# Edits at the Interface of a Minibinder for Ribonuclease P Protein

The target is the Ribonuclease P protein component from Mycoplasma, the protein partner of an RNA-based enzyme that trims precursor tRNA.

Target sequence: MKKIYRLRKNWEFDKVLNNGKGDFLINKQLIVYFRKSKYHRVGLTVPKKFAIATQRNYFKRQLKAILREVNITDLLYDFVLIVRKDFINTSFQHKLNETKKLFEKFRKNEKK

The binder is a 69-residue helical minibinder.

Starting binder sequence: GPEEVYKRYTKYSPPLDVIEVFLIKLENLGVITEEDREEIMKRVKSFSEEELRLVIYILNIALDIARAQ

Structure prediction before any mutation:
């Protein structure tokens, strides 16, 4: 079974974001910051301006489900995923497909 | 310099994506509105690579200024 370990503490998120200077990819659904690591870990963020607390928890659960399907646990990075406005307004299947494409792009960039 | 900043930030993302992220950061800091970001994105879509390099350089400086305050 594949485990997805989570970033939990603010300083762990800050390390990946690197005061806004971290490496990133973006699509209409997500901004994804990343940093090489010994482990695969993921931090999830839904900005307060997009949803109240119960909705934010709902979207975090959707994102967790997407991550289980995308199969990225072999990527030894700390990731911080930031939900964008369009994530809120699109179907689960659409979000899943776009997230798959984004991580396919990430893998292509790794190959050089 | 402008060339170094461009090379640093476009390593993984095309220039328009970099500009979009920089604008989102400025919006989050309260420097610009969502409407400002959308208008700027519309304007830069037709820019040449030289123009995009200048925009990225200037936005990077603006972010440094905004974060220092």
């Amino acid at each position: 079974m594949k485990k997805i370990y989570r970033l939990r503490k603010n300083w762990e998120f800050d390390k990946v974001l690197n005061n806004g200077k971290g490496d990133f990819l973006i699509n209409k659904q997500l901004i994804v910051y990343f940093r090489k690591s010994k482990y695969h870990r993921v931090g999830l963020t839904v900005p307060k301006k997009f949803a109240i607390a119960t909705q934010r928890n709902y979207f975090k659960r959707q994102l967790k489900a997407i991550l289980r399907e995308v199969n990225i646990t072999d990527l030894l990075y700390d990731f911080v995923l930031i939900v964008r406005k369009d994530f809120i307004n699109t179907s689960f299947q659409h979000k899943l497909n776009e997230t798959k494409k984004l991580f396919e792009k990430f893998r292509k960039n790794e190959k050089k | 310099g402008p060339e170094e900043v461009y090379k640093r930030y476009t390593k993984y993302s095309p220039p328009l994506d970099v500009i979009e992220v920089f604008l989102i950061k400025l919006e989050n800091l309260g420097v610009i509105t969502e409407e400002d970001r959308e208008e700027i994105m519309k304007r830069v879509k037709s820019f040449s690579e030289e123009e995009l390099r200048l925009v990225i350089y200037i936005l990077n400086i603006a972010l440094d200024i905004a974060r220092a305050q």

The site on the target combines greasy strand residues (Phe24, Ile26, Ile31), a loop at Asn19, Gly20 and Lys21, and several positive side chains, among them Lys49, Arg84 and Lys85. In the starting binder, helix 2 lies at the centre: Val18, Val21 and Ile24 pack on the strands, while Glu20 and Glu27 form salt bridges with Arg84 and Lys49. Arg8 on helix 1 and Arg67 on helix 4 reach the loop from either side.

All structures and outcomes here are computed, not measured, so experiments might show something different. Each trial edits the parent sequence, meaning the best-predicted design so far, and an edit is carried forward only if it is predicted to improve on that parent.

1. Judge the D17E + V18I + R67M variant: does binding to the target drop? Yes, it is predicted to drop, and the parent sequence stays. Glu17 keeps Asp17's packing on target Ile26 and its salt bridge with Lys105, and Ile18 still packs on Phe24. On helix 4, Arg67 hydrogen-bonds to the backbone of Asn19 and packs on that residue; Met67 only packs. Ser13 also loses its hydrogen bond to the backbone of Phe24. With three edits made together, the contacts do not show which one costs the most.

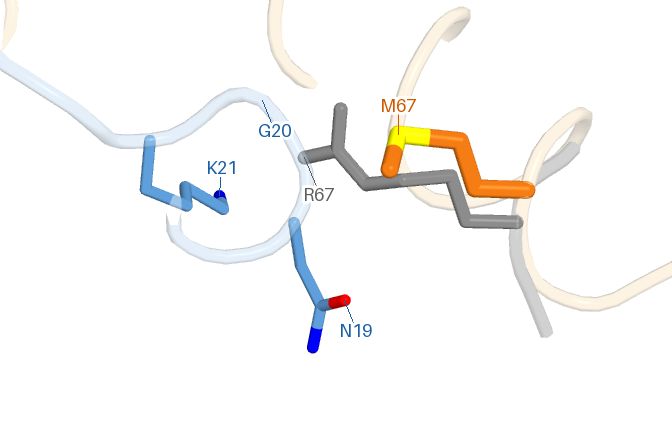
Close-up of R67M, with the old side chain in gray, the new one in orange and target residues Asn19, Gly20 and Lys21 in blue. The close-ups each come from a single predicted structure, whose polar contacts are dashed; the text follows the consensus of the predictions, so the two can differ.

2. Classify the effect of P14I + E20Q + R37V on interface affinity: enhancing, neutral, or detrimental? Detrimental, by prediction, so the parent sequence is unchanged. Pro14, in a loop, has only a marginal contact with target Lys105, and Ile14 has none that lasts. On helix 2, Glu20 packs on Ile26 and pairs with Arg84; Gln20 has only a weak hold on either. On helix 3, Arg37 sits near Arg84, like charge facing like, and Val37 removes that clash without rescuing the design. Losing the negative charge at 20 is a plausible cause, but this trio cannot isolate it.

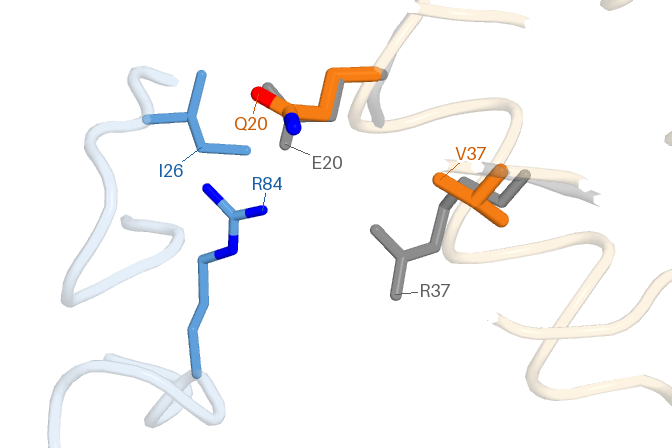
Close-up of E20Q and R37V beside target residues Ile26 and Arg84.

3. Can you please tell me, is the Y12T variant better, worse, or the same as the parent sequence for binding the target? About the same, by prediction, and the parent stays. Tyr12, in the loop after helix 1, packs on target Asp23, Phe34 and Asn109, and its backbone hydrogen-bonds to Asn109. The much smaller Thr12 keeps the packing on Phe34 and the backbone bond but gives up the rest. The aromatic ring therefore seems to add little here.

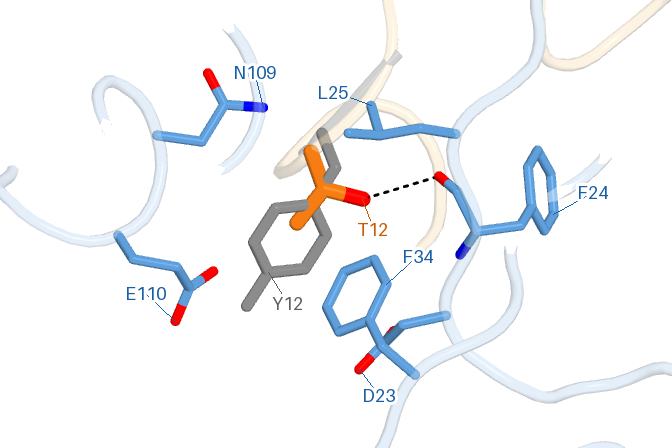
Close-up of Y12T with target residues Asp23, Phe24, Leu25, Phe34, Asn109 and Glu110.

4. Can you tell me, please, whether binding to the target gets worse or better with the R8G variant? Much worse, most likely, so the edit is dropped. On helix 1, Arg8 hydrogen-bonds to the backbone of target Lys21 and forms a salt bridge with Asp23. Gly8 has no side chain to do either, and the model no longer places the binder reliably. The likely reason is the loss of a positive charge opposite Asp23.

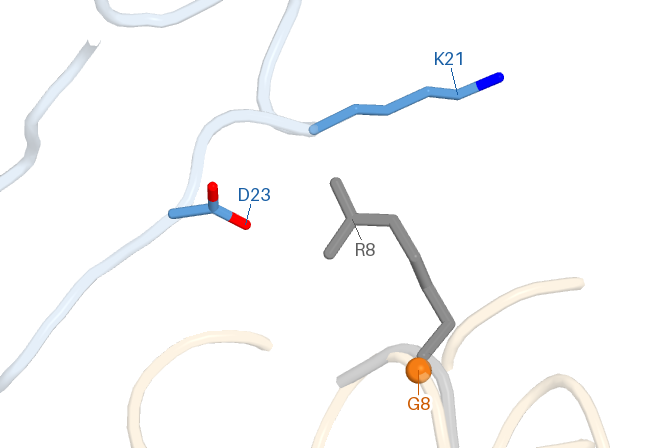
Close-up of R8G, the variant laid onto the earlier design's pose, with target residues Lys21 and Asp23.

5. Does R8Q help or hurt? It hurts badly, according to the prediction, and the parent sequence stands. The contacts at stake are again Arg8's hydrogen bond to the Lys21 backbone and its salt bridge with Asp23. Gln8 is polar and could still hydrogen-bond, but it carries no charge, and the predicted placement is again unreliable. Together with the glycine result, this suggests that polarity alone is not enough at position 8 in this parent.

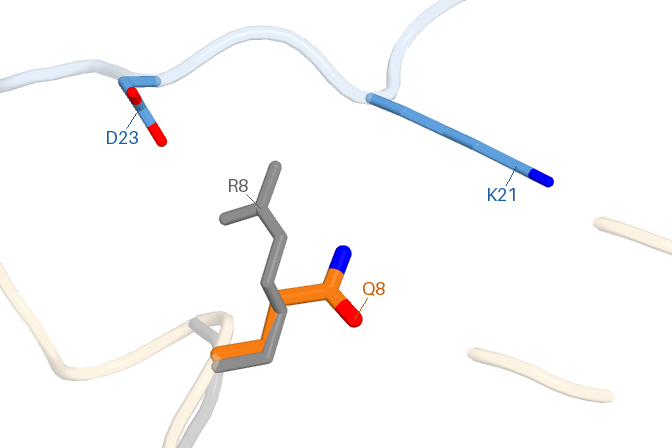
Close-up of R8Q, the variant laid onto the earlier design's pose, with target residues Lys21 and Asp23.

6. What would you expect if E20R were applied to the binder and then tested against the target? Expect much weaker binding, probably; the edit is not kept. In the parent, Glu20 on helix 2 packs on target Ile26 and forms a salt bridge with Arg84. Arg20 reverses the charge, so two positive side chains would face each other, and no trustworthy docked arrangement emerges. Repulsion from Arg84 is the natural inference.

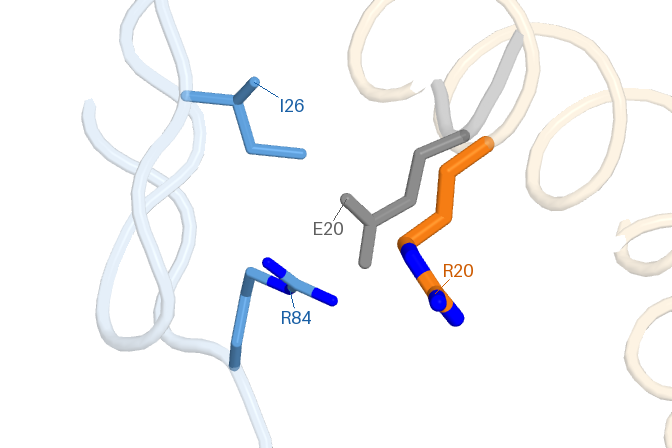
Close-up of E20R with target residues Ile26 and Arg84.

7. Judge the R8K + Y9L + R67V variant: does binding to the target drop? Yes, it is predicted to drop sharply, and the parent sequence remains. Lys8 keeps the positive charge of Arg8, Leu9 replaces a tyrosine that only grazes target Lys21 and Phe24, and Val67 cannot make Arg67's side-chain hydrogen bond to the backbone of Asn19. The model settles on no dependable pose, so there are no new contacts to compare, and the blame cannot be divided among the three edits.

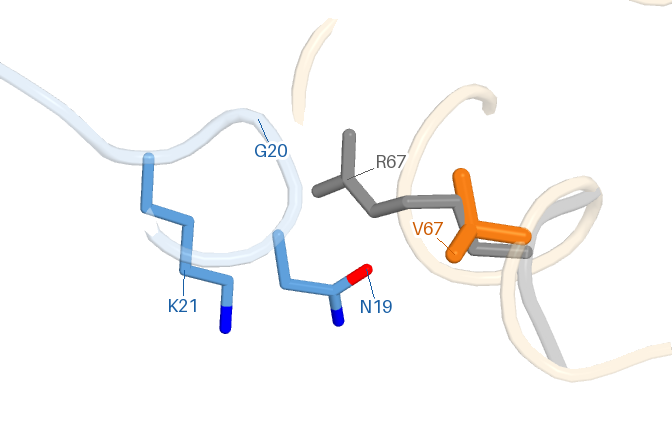
Close-up of R67V, the variant laid onto the earlier design's pose, with target residues Asn19, Gly20 and Lys21.

8. Classify the effect of E20Q on interface affinity: enhancing, neutral, or detrimental? Detrimental, the model predicts, so Glu20 stays in the parent. Here the edit stands alone. Glu20's packing on target Ile26 disappears, and its salt bridge with Arg84 shrinks to a marginal contact. Gln20 is close to glutamate in size but has no charge, so the lost attraction to Arg84 is the probable reason.

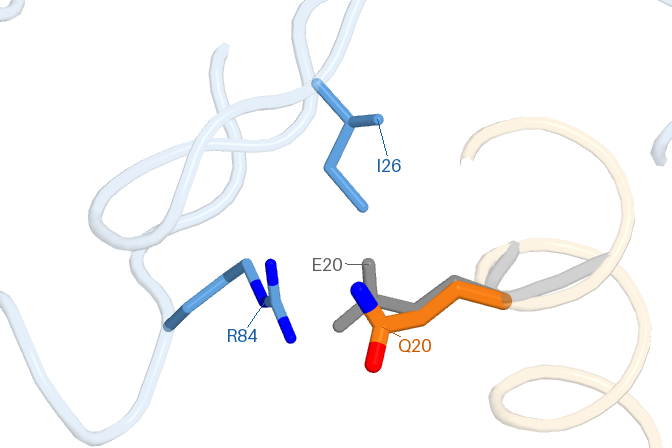
Close-up of E20Q with target residues Ile26 and Arg84.

9. Can you please tell me, is the E27A + R37K + R67V variant better, worse, or the same as the parent sequence for binding the target? Worse, by prediction, and nothing is carried forward. Glu27's salt bridge with target Lys49 vanishes, since Ala27 touches nothing steadily. Lys37 no longer sits close to Arg84, and Val67 keeps the packing on Asn19 without the hydrogen bond. Tyr12 gains contacts with Glu110, but Glu34 loses its salt bridge with Lys85 and Lys25 its hydrogen bond to the Gly20 backbone. The lost charge at 27 may contribute, though the trial does not isolate it.

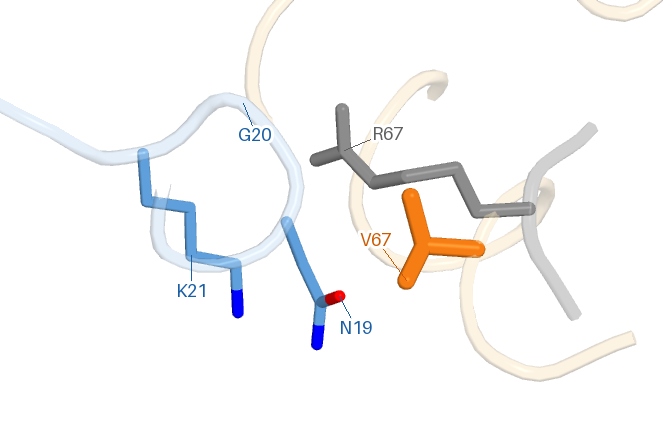
Close-up of R67V with target residues Asn19, Gly20 and Lys21.

10. Can you tell me, please, whether binding to the target gets worse or better with the E20L variant? Worse, most likely, and the parent sequence holds. Leu20 still packs on target Ile26, as Glu20 does, but a greasy side chain cannot form the salt bridge with Arg84. Since the packing survives and the prediction still falls, the missing negative charge is the likely cause.

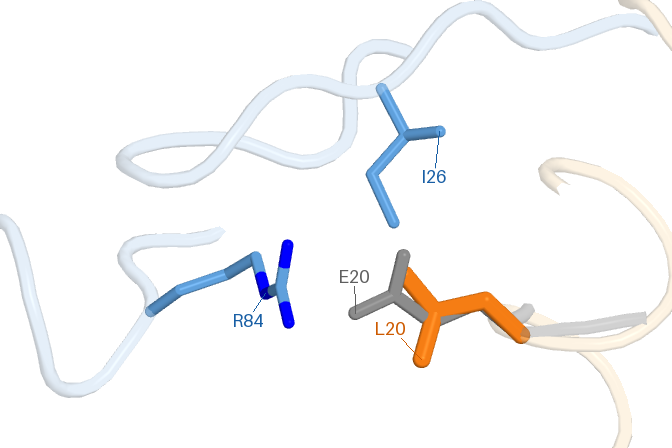
Close-up of E20L with target residues Ile26 and Arg84.

11. Does E27K help or hurt? It hurts, and the predicted loss is large, so the edit is discarded. Glu27 on helix 2 forms a salt bridge with target Lys49. Lys27 would set positive against positive, and the model finds no reliable placement for the binder. Charge repulsion is the simplest inference.

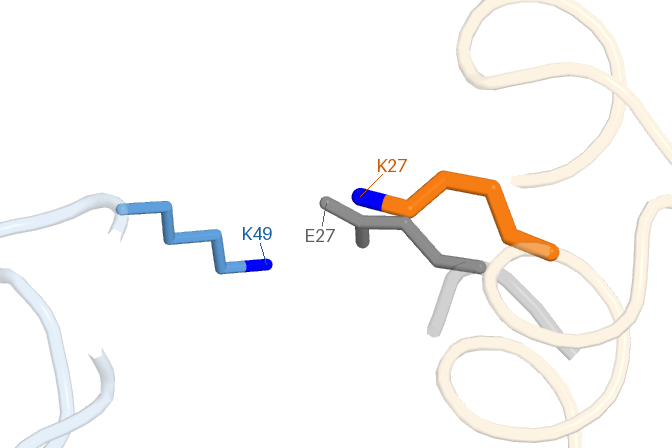
Close-up of E27K with target residue Lys49.

12. What would you expect if F22W were applied to the binder and then tested against the target? Expect stronger binding, probably; F22W joins the parent sequence. Phe22 on helix 2 has no steady target contact, whereas Trp22 hydrogen-bonds to the backbone of Gly20 and packs on Lys21. Nearby, Tyr9 now packs on Lys21, Ser13 on Phe24 and Val21 on Ile31. Some contacts go, including the side-chain hydrogen bonds from Arg8 and Lys25 to the target backbone. A larger aromatic ring that can also hydrogen-bond plausibly explains the gain.

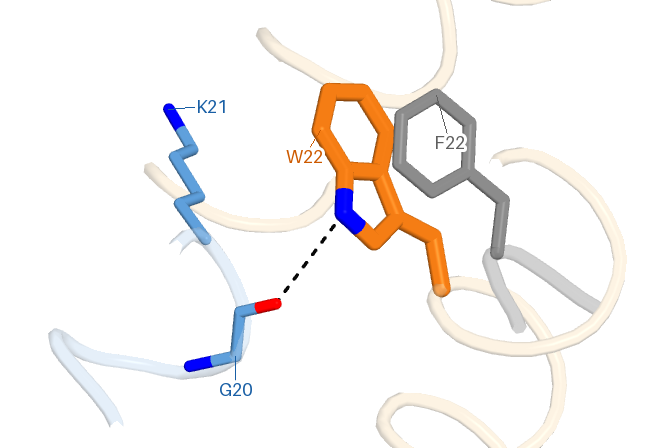
Close-up of F22W with target residues Gly20 and Lys21.

13. Judge the K25Q variant, built on the Trp22 parent: does binding to the target drop? No, it is predicted to climb, and K25Q is carried forward. Lys25 on helix 2 packs on target Gly20. Gln25 keeps that packing and adds a hydrogen bond to Tyr33. Arg67 regains its hydrogen bond to the Asn19 backbone, while Val21 loses its packing on Ile31 and Trp22 its packing on Lys21. The new polar contact with Tyr33 is a reasonable explanation.

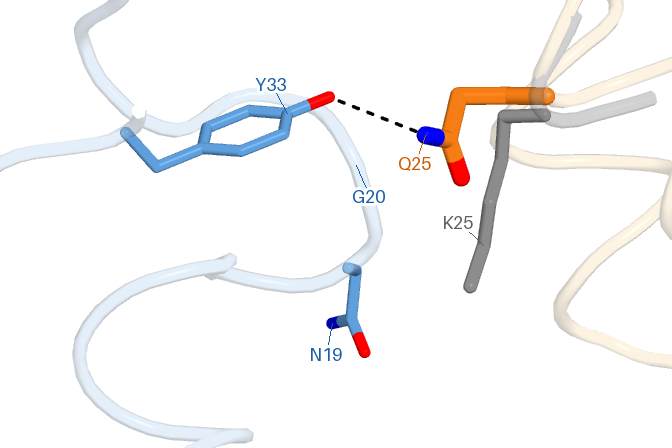
Close-up of K25Q with target residues Asn19, Gly20 and Tyr33.

14. Classify the effect of E3A + S13T + R67H on interface affinity: enhancing, neutral, or detrimental? Enhancing, by prediction, so all three edits enter the parent sequence. Position 3 has no steady target contact before or after. Thr13 keeps Ser13's packing on target Phe24 but not its hydrogen bond to that residue's backbone, and His67 keeps the packing on Asn19 but not Arg67's hydrogen bond. Elsewhere, Gln25 packs on Tyr33, Val21 on Ile31 and Asn60 on Lys21, while Arg8 loses its salt bridge with Asp23. The contacts do not show which edit matters.

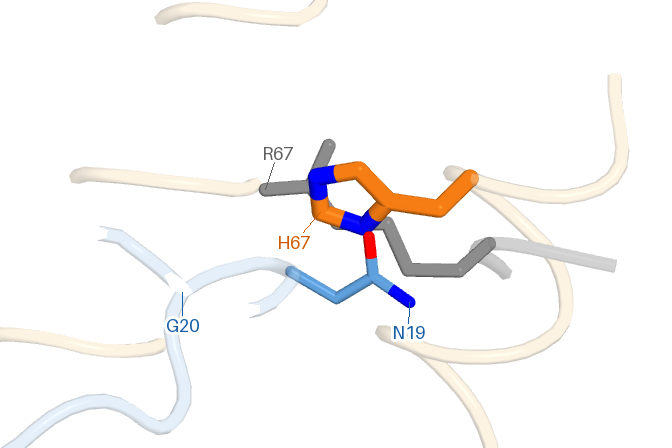
Close-up of R67H with target residues Asn19 and Gly20.

15. Can you please tell me, is the Y9D + V18Y + H67F variant better, worse, or the same as the parent sequence for binding the target? Worse, by prediction, and the parent is kept. Two of the positions gain contact: Tyr18 packs on target Phe24, which Val18 only brushes, and Phe67 packs on Gly20 as well as Asn19. Asp9, however, loses Tyr9's packing on Lys21 and is left with a faint contact to Lys112. The lost aromatic ring at 9 is a suspect, but the edits are not separated.

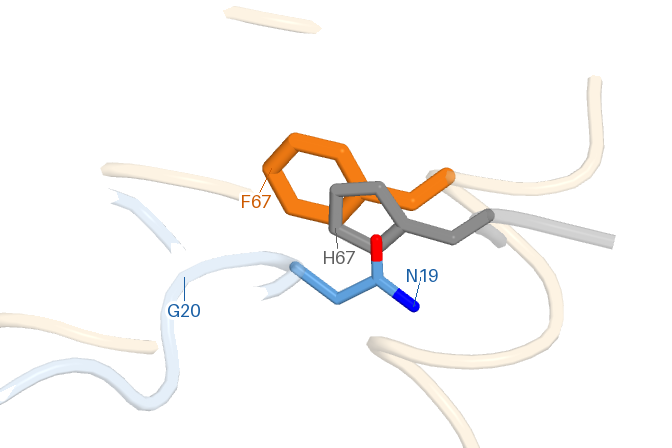
Close-up of H67F with target residues Asn19 and Gly20.

16. Can you tell me, please, whether binding to the target gets worse or better with the N60R variant? Much worse, most likely, so Asn60 stays. On helix 4, Asn60 packs on target Lys21 and hydrogen-bonds to it through both side chain and backbone. Arg60 still packs there but brings a second positive charge close to the lysine. Arg8 recovers its salt bridge with Asp23, yet Gln25 loses its hydrogen bond to Tyr33 and Leu63 its packing on Lys21. Repulsion at Lys21 probably outweighs the gains.

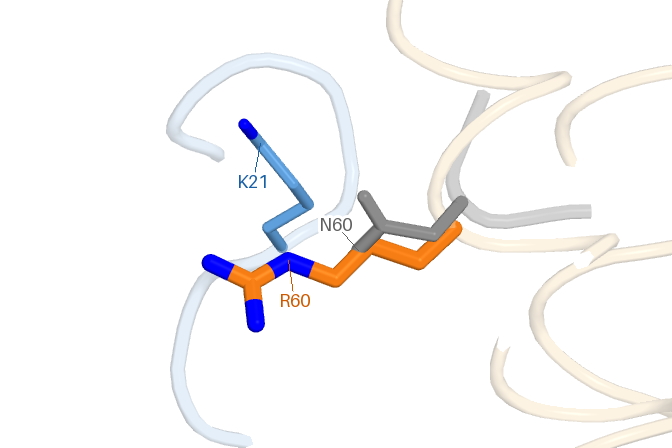
Close-up of N60R with target residue Lys21.

The best design overall is therefore the parent left standing after the last trial. It carries E3A, S13T, F22W, K25Q and R67H, and is predicted to bind far better than the starting binder.

Final binder sequence: GPAEVYKRYTKYTPPLDVIEVWLIQLENLGVITEEDREEIMKRVKSFSEEELRLVIYILNIALDIAHAQ

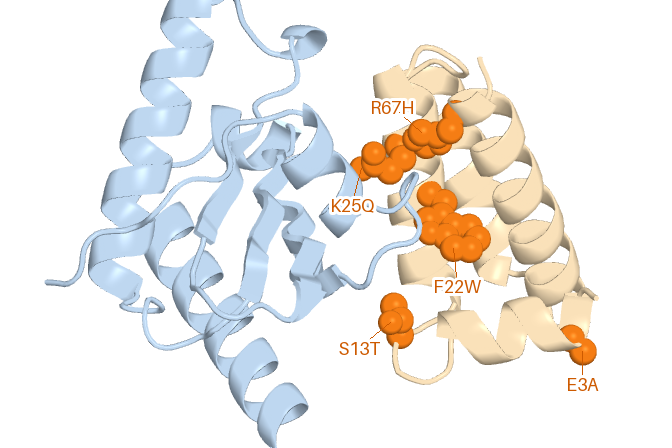
The whole final complex, target in pale blue and binder in pale orange, with the side chains that differ from the start shown as orange spheres.

What does this target want from a binder? The predictions favor a helix 2 that matches both the grease and the charge of the site. Val21 and Ile24 pack on the strand residues Phe24, Ile26 and Ile31, though neither position is tested by an edit. Position 20 wants a negative side chain facing Arg84: neutral, greasy and positive replacements all fare worse. Position 27 likewise favors glutamate opposite Lys49, and lysine there is especially costly.

Around the Gly20 and Lys21 loop, the predictions favor tryptophan at 22 and, with it in place, glutamine at 25, which reaches Tyr33. Position 60 suits asparagine and should not be given a positive charge so near Lys21. Arginine at 8 matters in the starting binder, but it has no listed target contact in the final design, where its role is untested.

Other positions are less certain. Position 12 tolerates a smaller side chain in the starting binder. At 67, histidine appears in an improved design, while methionine, valine and phenylalanine appear in weaker ones, always alongside other edits, so no firm rule follows. The clearest caution is to avoid placing positive side chains against Lys21, Lys49 or Arg84.